Researcher: The target is a bacterial acylphosphatase: MKSHDPANNRPTTAIRVMISGRVQGVGFRYSTQQQAQQLGVCGWVRNRRDGTVEALFEGDAALVQDAVAWCHQGPAAAQVQTVETCRENPQQLSDFEILPTV

The starting binder is a nanobody: DVQLVESGGGLVQPGGSLRLSCAASGRTSSIDVMGWFRQAPGKEREFIGAIFRNIDSPYYAVSEKGRFTISRDNSKNTLYLQMNSLRPEDTAVYYCAADVARGGFPRLSALAYWGQGTLVTVSS

Computed backbone of the complex, before any changes:
Amino acid sequence: MKSHDPANNRPTTAIRVMISGRVQGVGFRYSTQQQAQQLGVCGWVRNRRDGTVEALFEGDAALVQDAVAWCHQGPAAAQVQTVETCRENPQQLSDFEILPTV
Amino acid sequence: DVQLVESGGGLVQPGGSLRLSCAASGRTSSIDVMGWFRQAPGKEREFIGAIFRNIDSPYYAVSEKGRFTISRDNSKNTLYLQMNSLRPEDTAVYYCAADVARGGFPRLSALAYWGQGTLVTVSS
């Protein structure tokens, strides 16, 4: 498990994304978790009832930007149409979780 | 080996427009991502946006307010940055950056090739 390093004294960024397209049932949530873990960002990902995938990425700004960029591609089976972003207040998360569908 | 040369910088009045170019040479067929960054005096380098080889539309920084448009001419290996409605806070050295295919999705935080930059000054 990767942890945020507060001794680095870098500002933490939190970005929420809403991903539309053919994005559910294609391994998106699992792949997002793998990408987040490889990058060292925290947060969560979940399906929504409207057919979108929602994620929050929290961590170093440059690494969060990398995670958001990856969402435009997603896993191989996905067909991403849009990625909408919203800046959020950091929640001081320590892991990257898959959450229940909402 | 990829070389990048930015051009098109200069002095422009607030509200004006400017188009920057980034010409790539060398192993251009291996380029997987090209993007624009800028660095204002006394500030850290800031990502603006990029074009990935396998994604049709440009990707822009979350902070981008829609005044900038990125495009690419593959026949000339050239990346463009169209900047509209320029403000004094857009004054910066603008850098082009790129990386080559390495397996997996490219990381904007770790691009290998950088131009020397072109200065844009927005002032009355």

Where do they meet?

Modeller: Mostly along the target helix that carries Q65, D66, A69, W70, H72 and Q73. The binder's F52, I55 and Y59 reach it from CDR2, and F105, R107, L108 and S109 from CDR3. Numbering is sequential along each chain, with no antibody scheme. All structures and changes in binding here are computed rather than measured.

Researcher: In the first round, does the binder hold on as well with F105->N and L108->N?

Modeller: No, it is predicted to hold on far less well. The binder's F105 lies against target A69, W70 and Q73, and L108 makes a backbone hydrogen bond to target D66. The variant has no reliable pose, but trading two hydrophobic side chains for small polar ones plausibly costs packing.

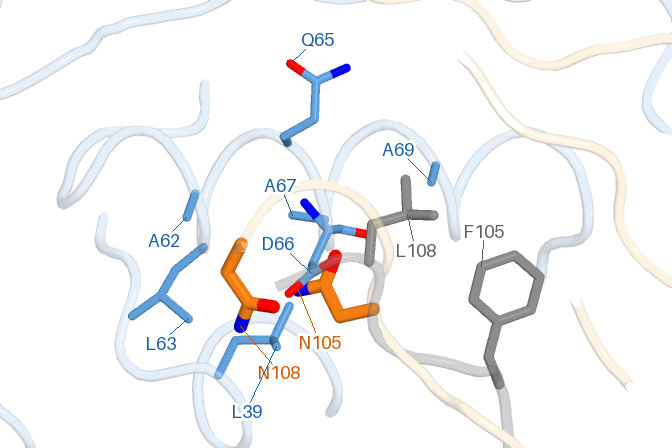
F105->N and L108->N laid onto the earlier pose near target Q65, D66 and A69, with old side chains gray, new ones orange and target residues blue. Only one of the repeated predictions is pictured each time, with dashes for its possible hydrogen bonds; the description keeps to bonds found in a majority of the models.

Researcher: What would you expect R53->S, F105->R and A110->S to do to binding?

Modeller: Probably weaken it greatly, as modelled. Binder R53 and A110 have no steady contacts, so suspicion falls on placing a charge beside target A69 and W70. With no dependable pose, that remains an inference.

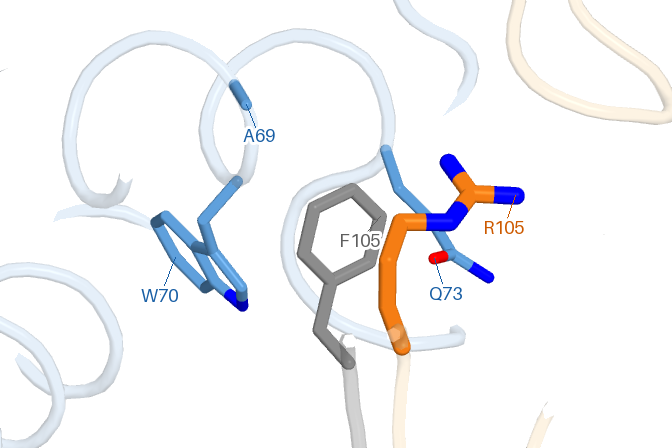
F105->R beside target A69, W70 and Q73.

Researcher: Does binding get worse or better with Y59->K, F105->W and L108->I?

Modeller: Much worse, the prediction says. The binder's Y59 hydrogen bonds to target Q65 and rests against V68, A69 and H72. A flexible lysine is unlikely to replace that broad ring, though the variant cannot be placed confidently and the other swaps may share the blame.

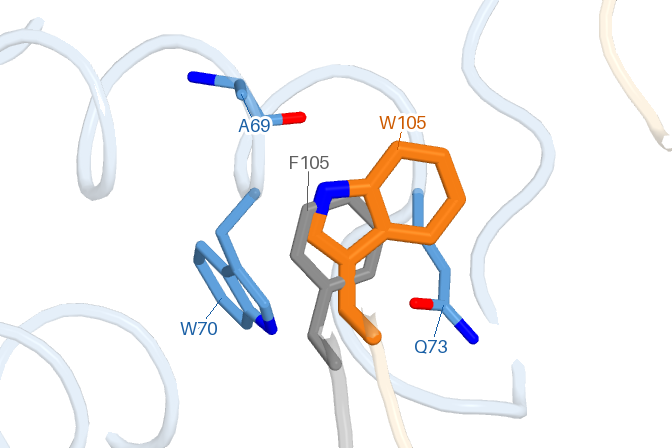
F105->W with target A69, W70 and Q73.

Researcher: Does the nanobody keep its hold with R53->K and S57->T?

Modeller: Yes, it is predicted to hold about as well. Both swaps are conservative, and neither position steadily touches the target before or after. They are not carried forward.

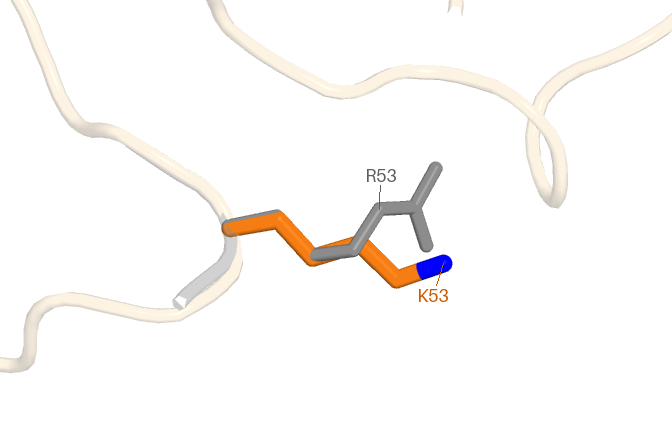
R53->K, with no target residue close enough to draw.

Researcher: What should F105->Y and S109->D do to binding strength?

Modeller: They are expected to weaken it sharply, and no clear pose emerges. The binder's S109 hydrogen bonds to target D66 through both backbone and side chain, so aspartate would probably bring like charges together. Tyrosine also adds a hydroxyl to the ring lying against target W70.

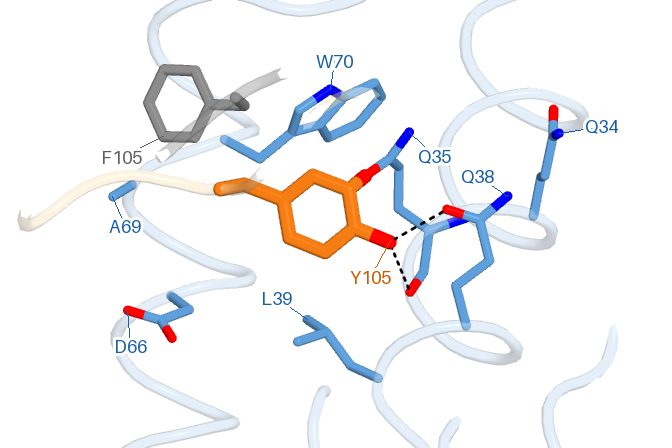
F105->Y amid target Q35, Q38, L39, A69 and W70.

Researcher: Is it worse or better with I55->L, Y59->L and F105->V?

Modeller: Worse, by the prediction. Binder L55 still meets target H72. L59 keeps target A69 and H72 but loses V68 and the hydrogen bonds to Q65, while V105 keeps target W70 and Q73 but loses A69. The smaller side chains seem to cover less of the helix.

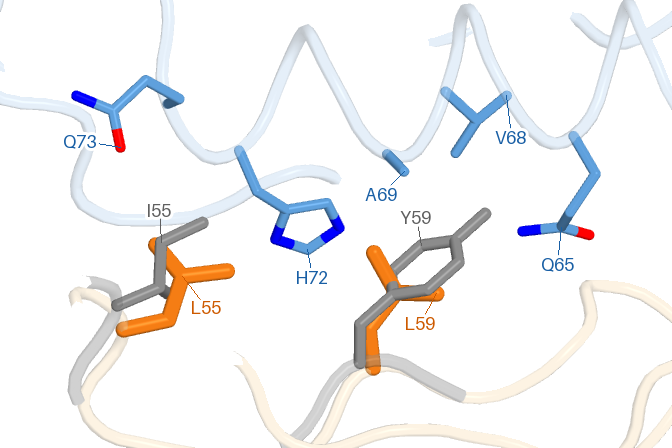
Y59->L and I55->L against target Q65, V68, A69 and H72.

Researcher: Does it hold on as well with I55->D, Y59->E and S109->Y?

Modeller: No, its computed hold is far weaker, with no trustworthy pose. Acids replace two side chains that pack against target H72, and burying their charges is probably costly. Tyrosine may also be too bulky for serine's place beside target A62 and D66.

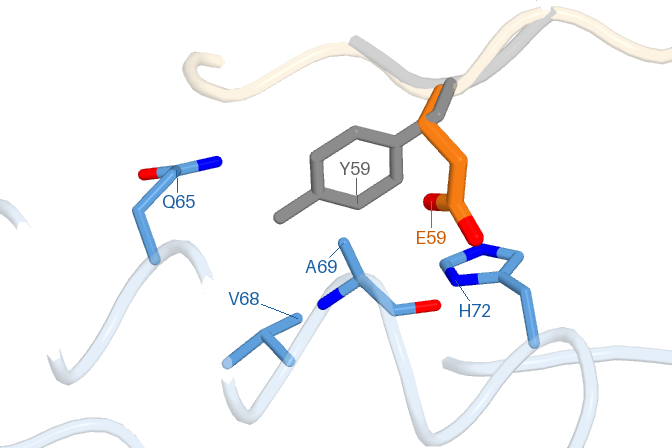
Y59->E laid onto the earlier pose, with target Q65, V68, A69 and H72.

Researcher: What do you expect from R107->G and S109->D?

Modeller: Much weaker predicted binding. The binder's R107 lies against target L39 and D66, and S109 hydrogen bonds to that same aspartate. Removing a positive charge and adding a negative one probably makes this stretch repel D66, although there is no reliable pose to confirm it.

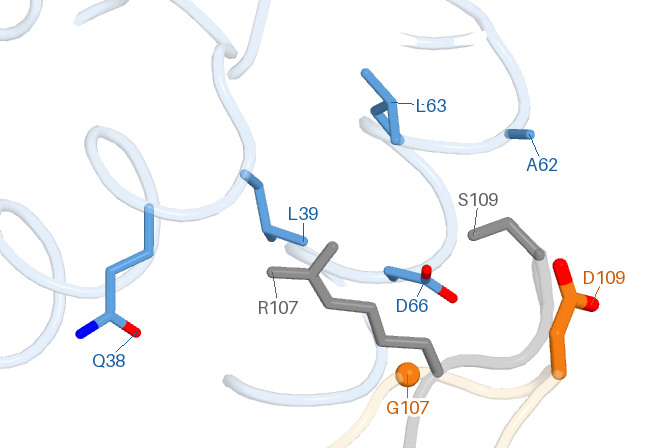
R107->G and S109->D near target L39, A62 and D66.

Researcher: Which way does binding go with D32->Y, A101->N and P106->I?

Modeller: It gets better in the prediction, making this the best design so far. None of the old residues has a steady contact. Now binder I106 packs against target A69, W70 and Q73, while Y32 rests on Q73 and N101 grazes it.

The pose shifts too. Binder F52 gains target H72, I55 gains target V80, and V62 gains a backbone hydrogen bond to target Q65. In exchange, binder F47, V62 and F105 lose target Q65, T85 and A69, respectively. Isoleucine seems to take over the hydrophobic patch from F105, but no swap can be credited alone. All three carry forward.

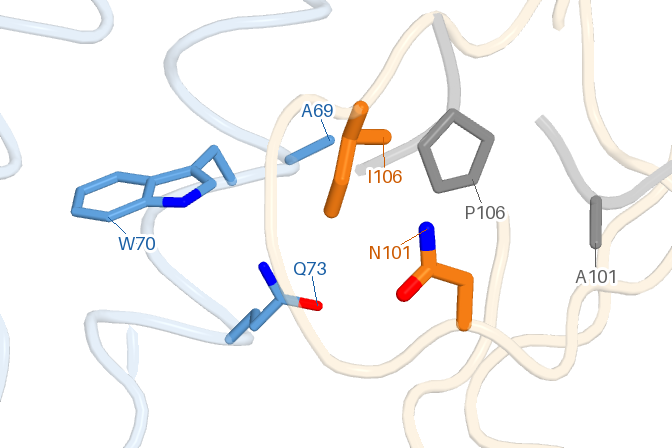
P106->I and A101->N beside target A69, W70 and Q73.

Researcher: Does that design hold on as well with F52->L, N101->G and R107->K?

Modeller: No, far less well as modelled, and its placement is uncertain. Before the swaps, binder F52 covers target A69 and H72, and R107 touches target L39 and forms a salt bridge with D66. Leucine and lysine may not reproduce those fits, while glycine may loosen CDR3.

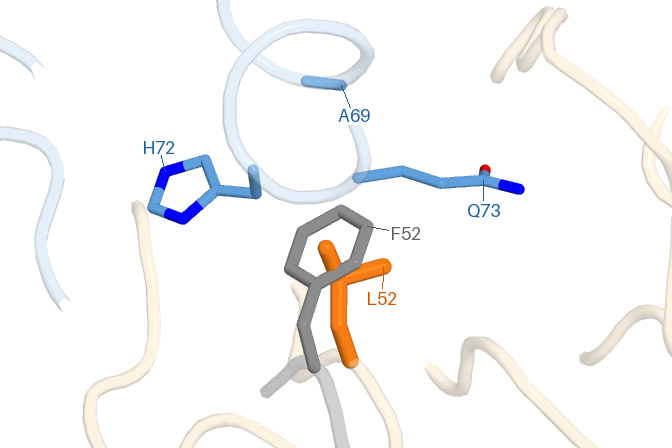
F52->L with target A69, H72 and Q73.

Researcher: What would F52->W, R102->G and L108->F do?

Modeller: Probably weaken binding a great deal, going by the prediction. Binder F52 and L108 both sit against target A69, with L108 also on target Q65, so larger rings could crowd the helix. R102 only brushes target Q73. Without a credible pose, the cause stays open.

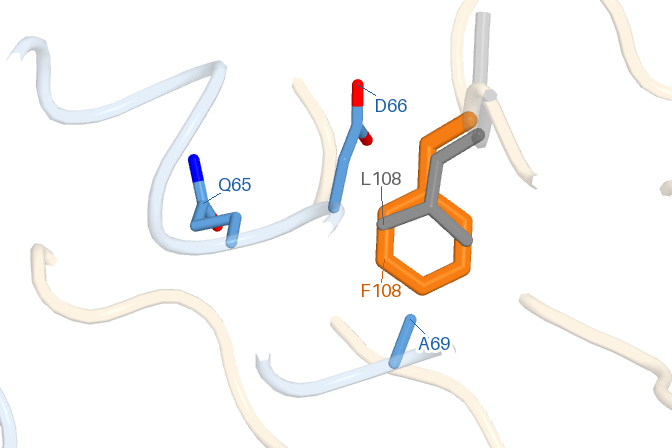
L108->F near target Q65, D66 and A69.

Researcher: Is binding worse or better with Y59->F, R102->K and L108->Q?

Modeller: Far worse, as computed, again without a settled pose. Phenylalanine lacks the hydroxyl with which binder Y59 bonds to the backbone of target Q65, and glutamine puts a polar group where L108 packs against target Q65 and A69. Either could matter.

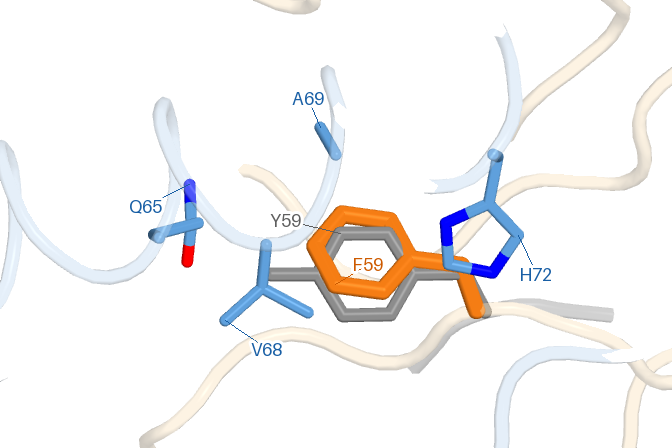
Y59->F against target Q65, V68, A69 and H72.

Researcher: Does it still hold on with I55->V and S57->T?

Modeller: Yes, and it is predicted to hold even better. Binder V55 keeps target H72 and V80. Where serine has no steady contact, T57 packs against target T82 and hydrogen bonds to the backbone of V83. Binder D56 also gains a backbone-to-backbone bond with target Q81, so CDR2 now engages a strand, although R107 loses its salt bridge to target D66.

S57->T makes no steady contact in the fourth round, so its role here may depend on the shifted pose or on the smaller V55. Both swaps join the best design so far.

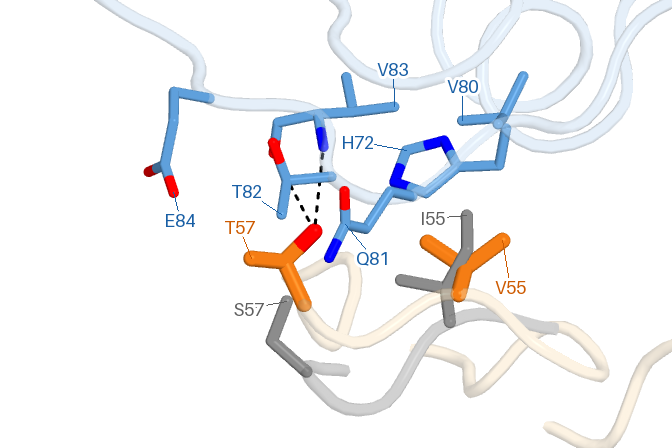
I55->V and S57->T beside target H72, V80, Q81, T82 and V83.

Researcher: What, if anything, would N54->G and F105->G do?

Modeller: Probably nothing much to predicted binding. Binder position 54 only skims target V80 and Q81 either way. F105 by now just grazes target Q35 and Q38, and glycine just grazes W70 and Q73, so the ring appears dispensable. Other contacts trade off: binder N101 gains a hydrogen bond to target Q73, for example, while G104 loses one to target Q35. Neither swap is kept.

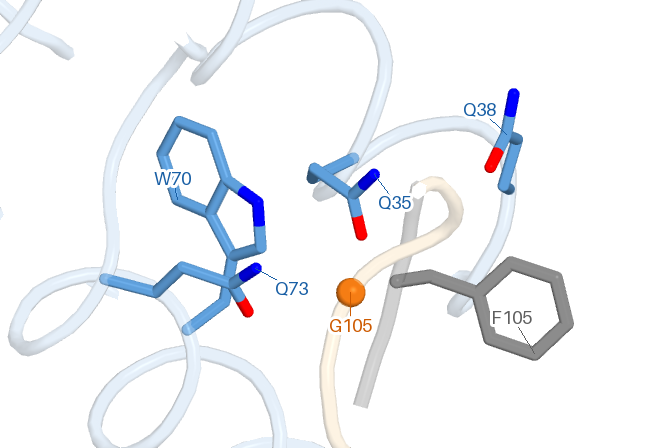
F105->G with target Q35, Q38, W70 and Q73.

Researcher: Does binding get worse or better with F105->R and L108->F?

Modeller: Much worse, in the prediction. Binder R105 gains a hydrogen bond to target Q38, but F108 keeps only target A69, losing Q65 and the backbone bond to D66. Binder I106 also comes off target A69 and W70, and G104 loses its bond to target Q35. The bulkier residue at 108 may lever CDR3 away, though arginine could contribute.

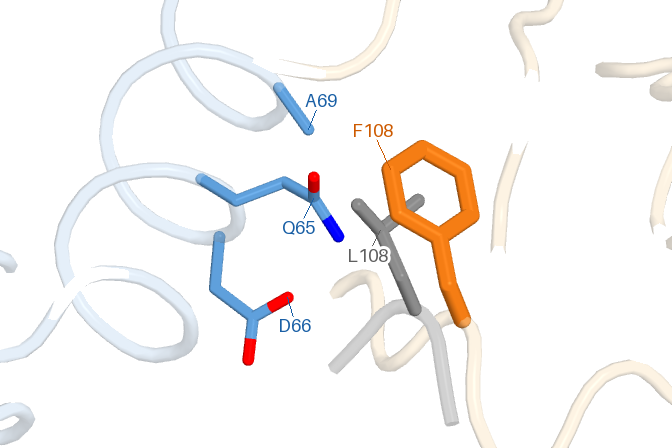
L108->F beside target Q65, D66 and A69.

Researcher: Is the hold as good with N54->G and A110->G?

Modeller: Yes, about as good, as modelled. Binder G54 still brushes target V80, and position 110 has no steady contact either way, so there seems little to lose. The best design so far is unchanged.

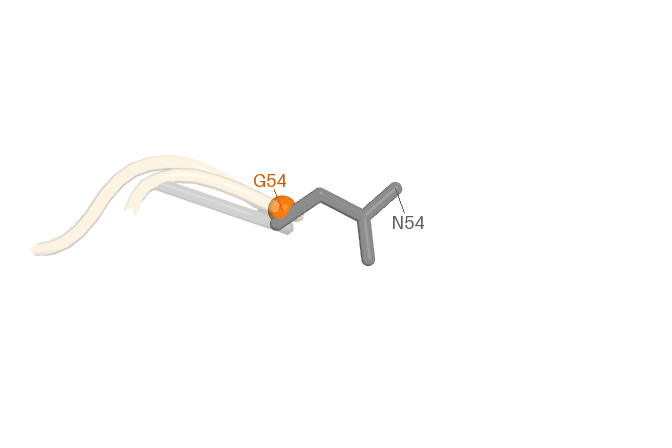
N54->G, with no target residue near enough to show.

Researcher: What would you expect of N54->G, R102->K and F105->G?

Modeller: Probably no real change in computed binding. Binder positions 54 and 105 stay marginal. R102 packs against target Q73 and hydrogen bonds to the backbone of P75, whereas lysine only grazes Q73. The contacts do not explain why that loss is tolerated. These swaps are not kept.

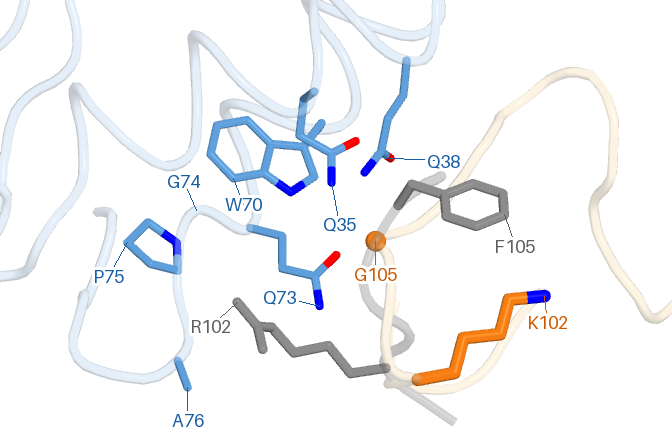
R102->K and F105->G near target Q35, W70, Q73 and P75.

Researcher: Which design is best overall?

Modeller: The one carrying D32->Y, I55->V, S57->T, A101->N and P106->I. It is predicted to bind far better than the start, with a confidently modelled interface.

Its sequence is: DVQLVESGGGLVQPGGSLRLSCAASGRTSSIYVMGWFRQAPGKEREFIGAIFRNVDTPYYAVSEKGRFTISRDNSKNTLYLQMNSLRPEDTAVYYCAADVNRGGFIRLSALAYWGQGTLVTVSS

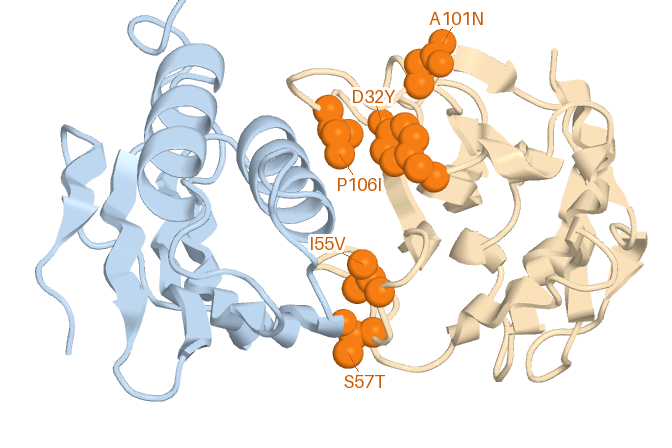
The whole final complex, with the target pale blue, the binder pale orange and side chains that differ from the start as orange spheres.

Researcher: So what does this target want from a binder?

Modeller: The predictions favor hydrophobic cover over the target helix around A69. The binder supplies aromatic F52 and Y59, the latter with a hydroxyl for the backbone of target Q65, and aliphatic I106 and L108. They also favor reaching the neighboring strand, with a compact hydrophobic residue at binder 55, backbone pairing at 56 and threonine at 57. Backbone hydrogen bonds from binder G103, G104 and L108 tie CDR3 to target Q73, Q35 and D66.

Because the swaps come in groups, the warnings are inferences. The predictions disfavor charges at binder 55 and 59, aspartate at 109 near target D66, and replacing F52, Y59, R107 or L108, even with similar residues. Binder 54 and 110 tolerate glycine, as does 105 in a design where I106 covers the helix.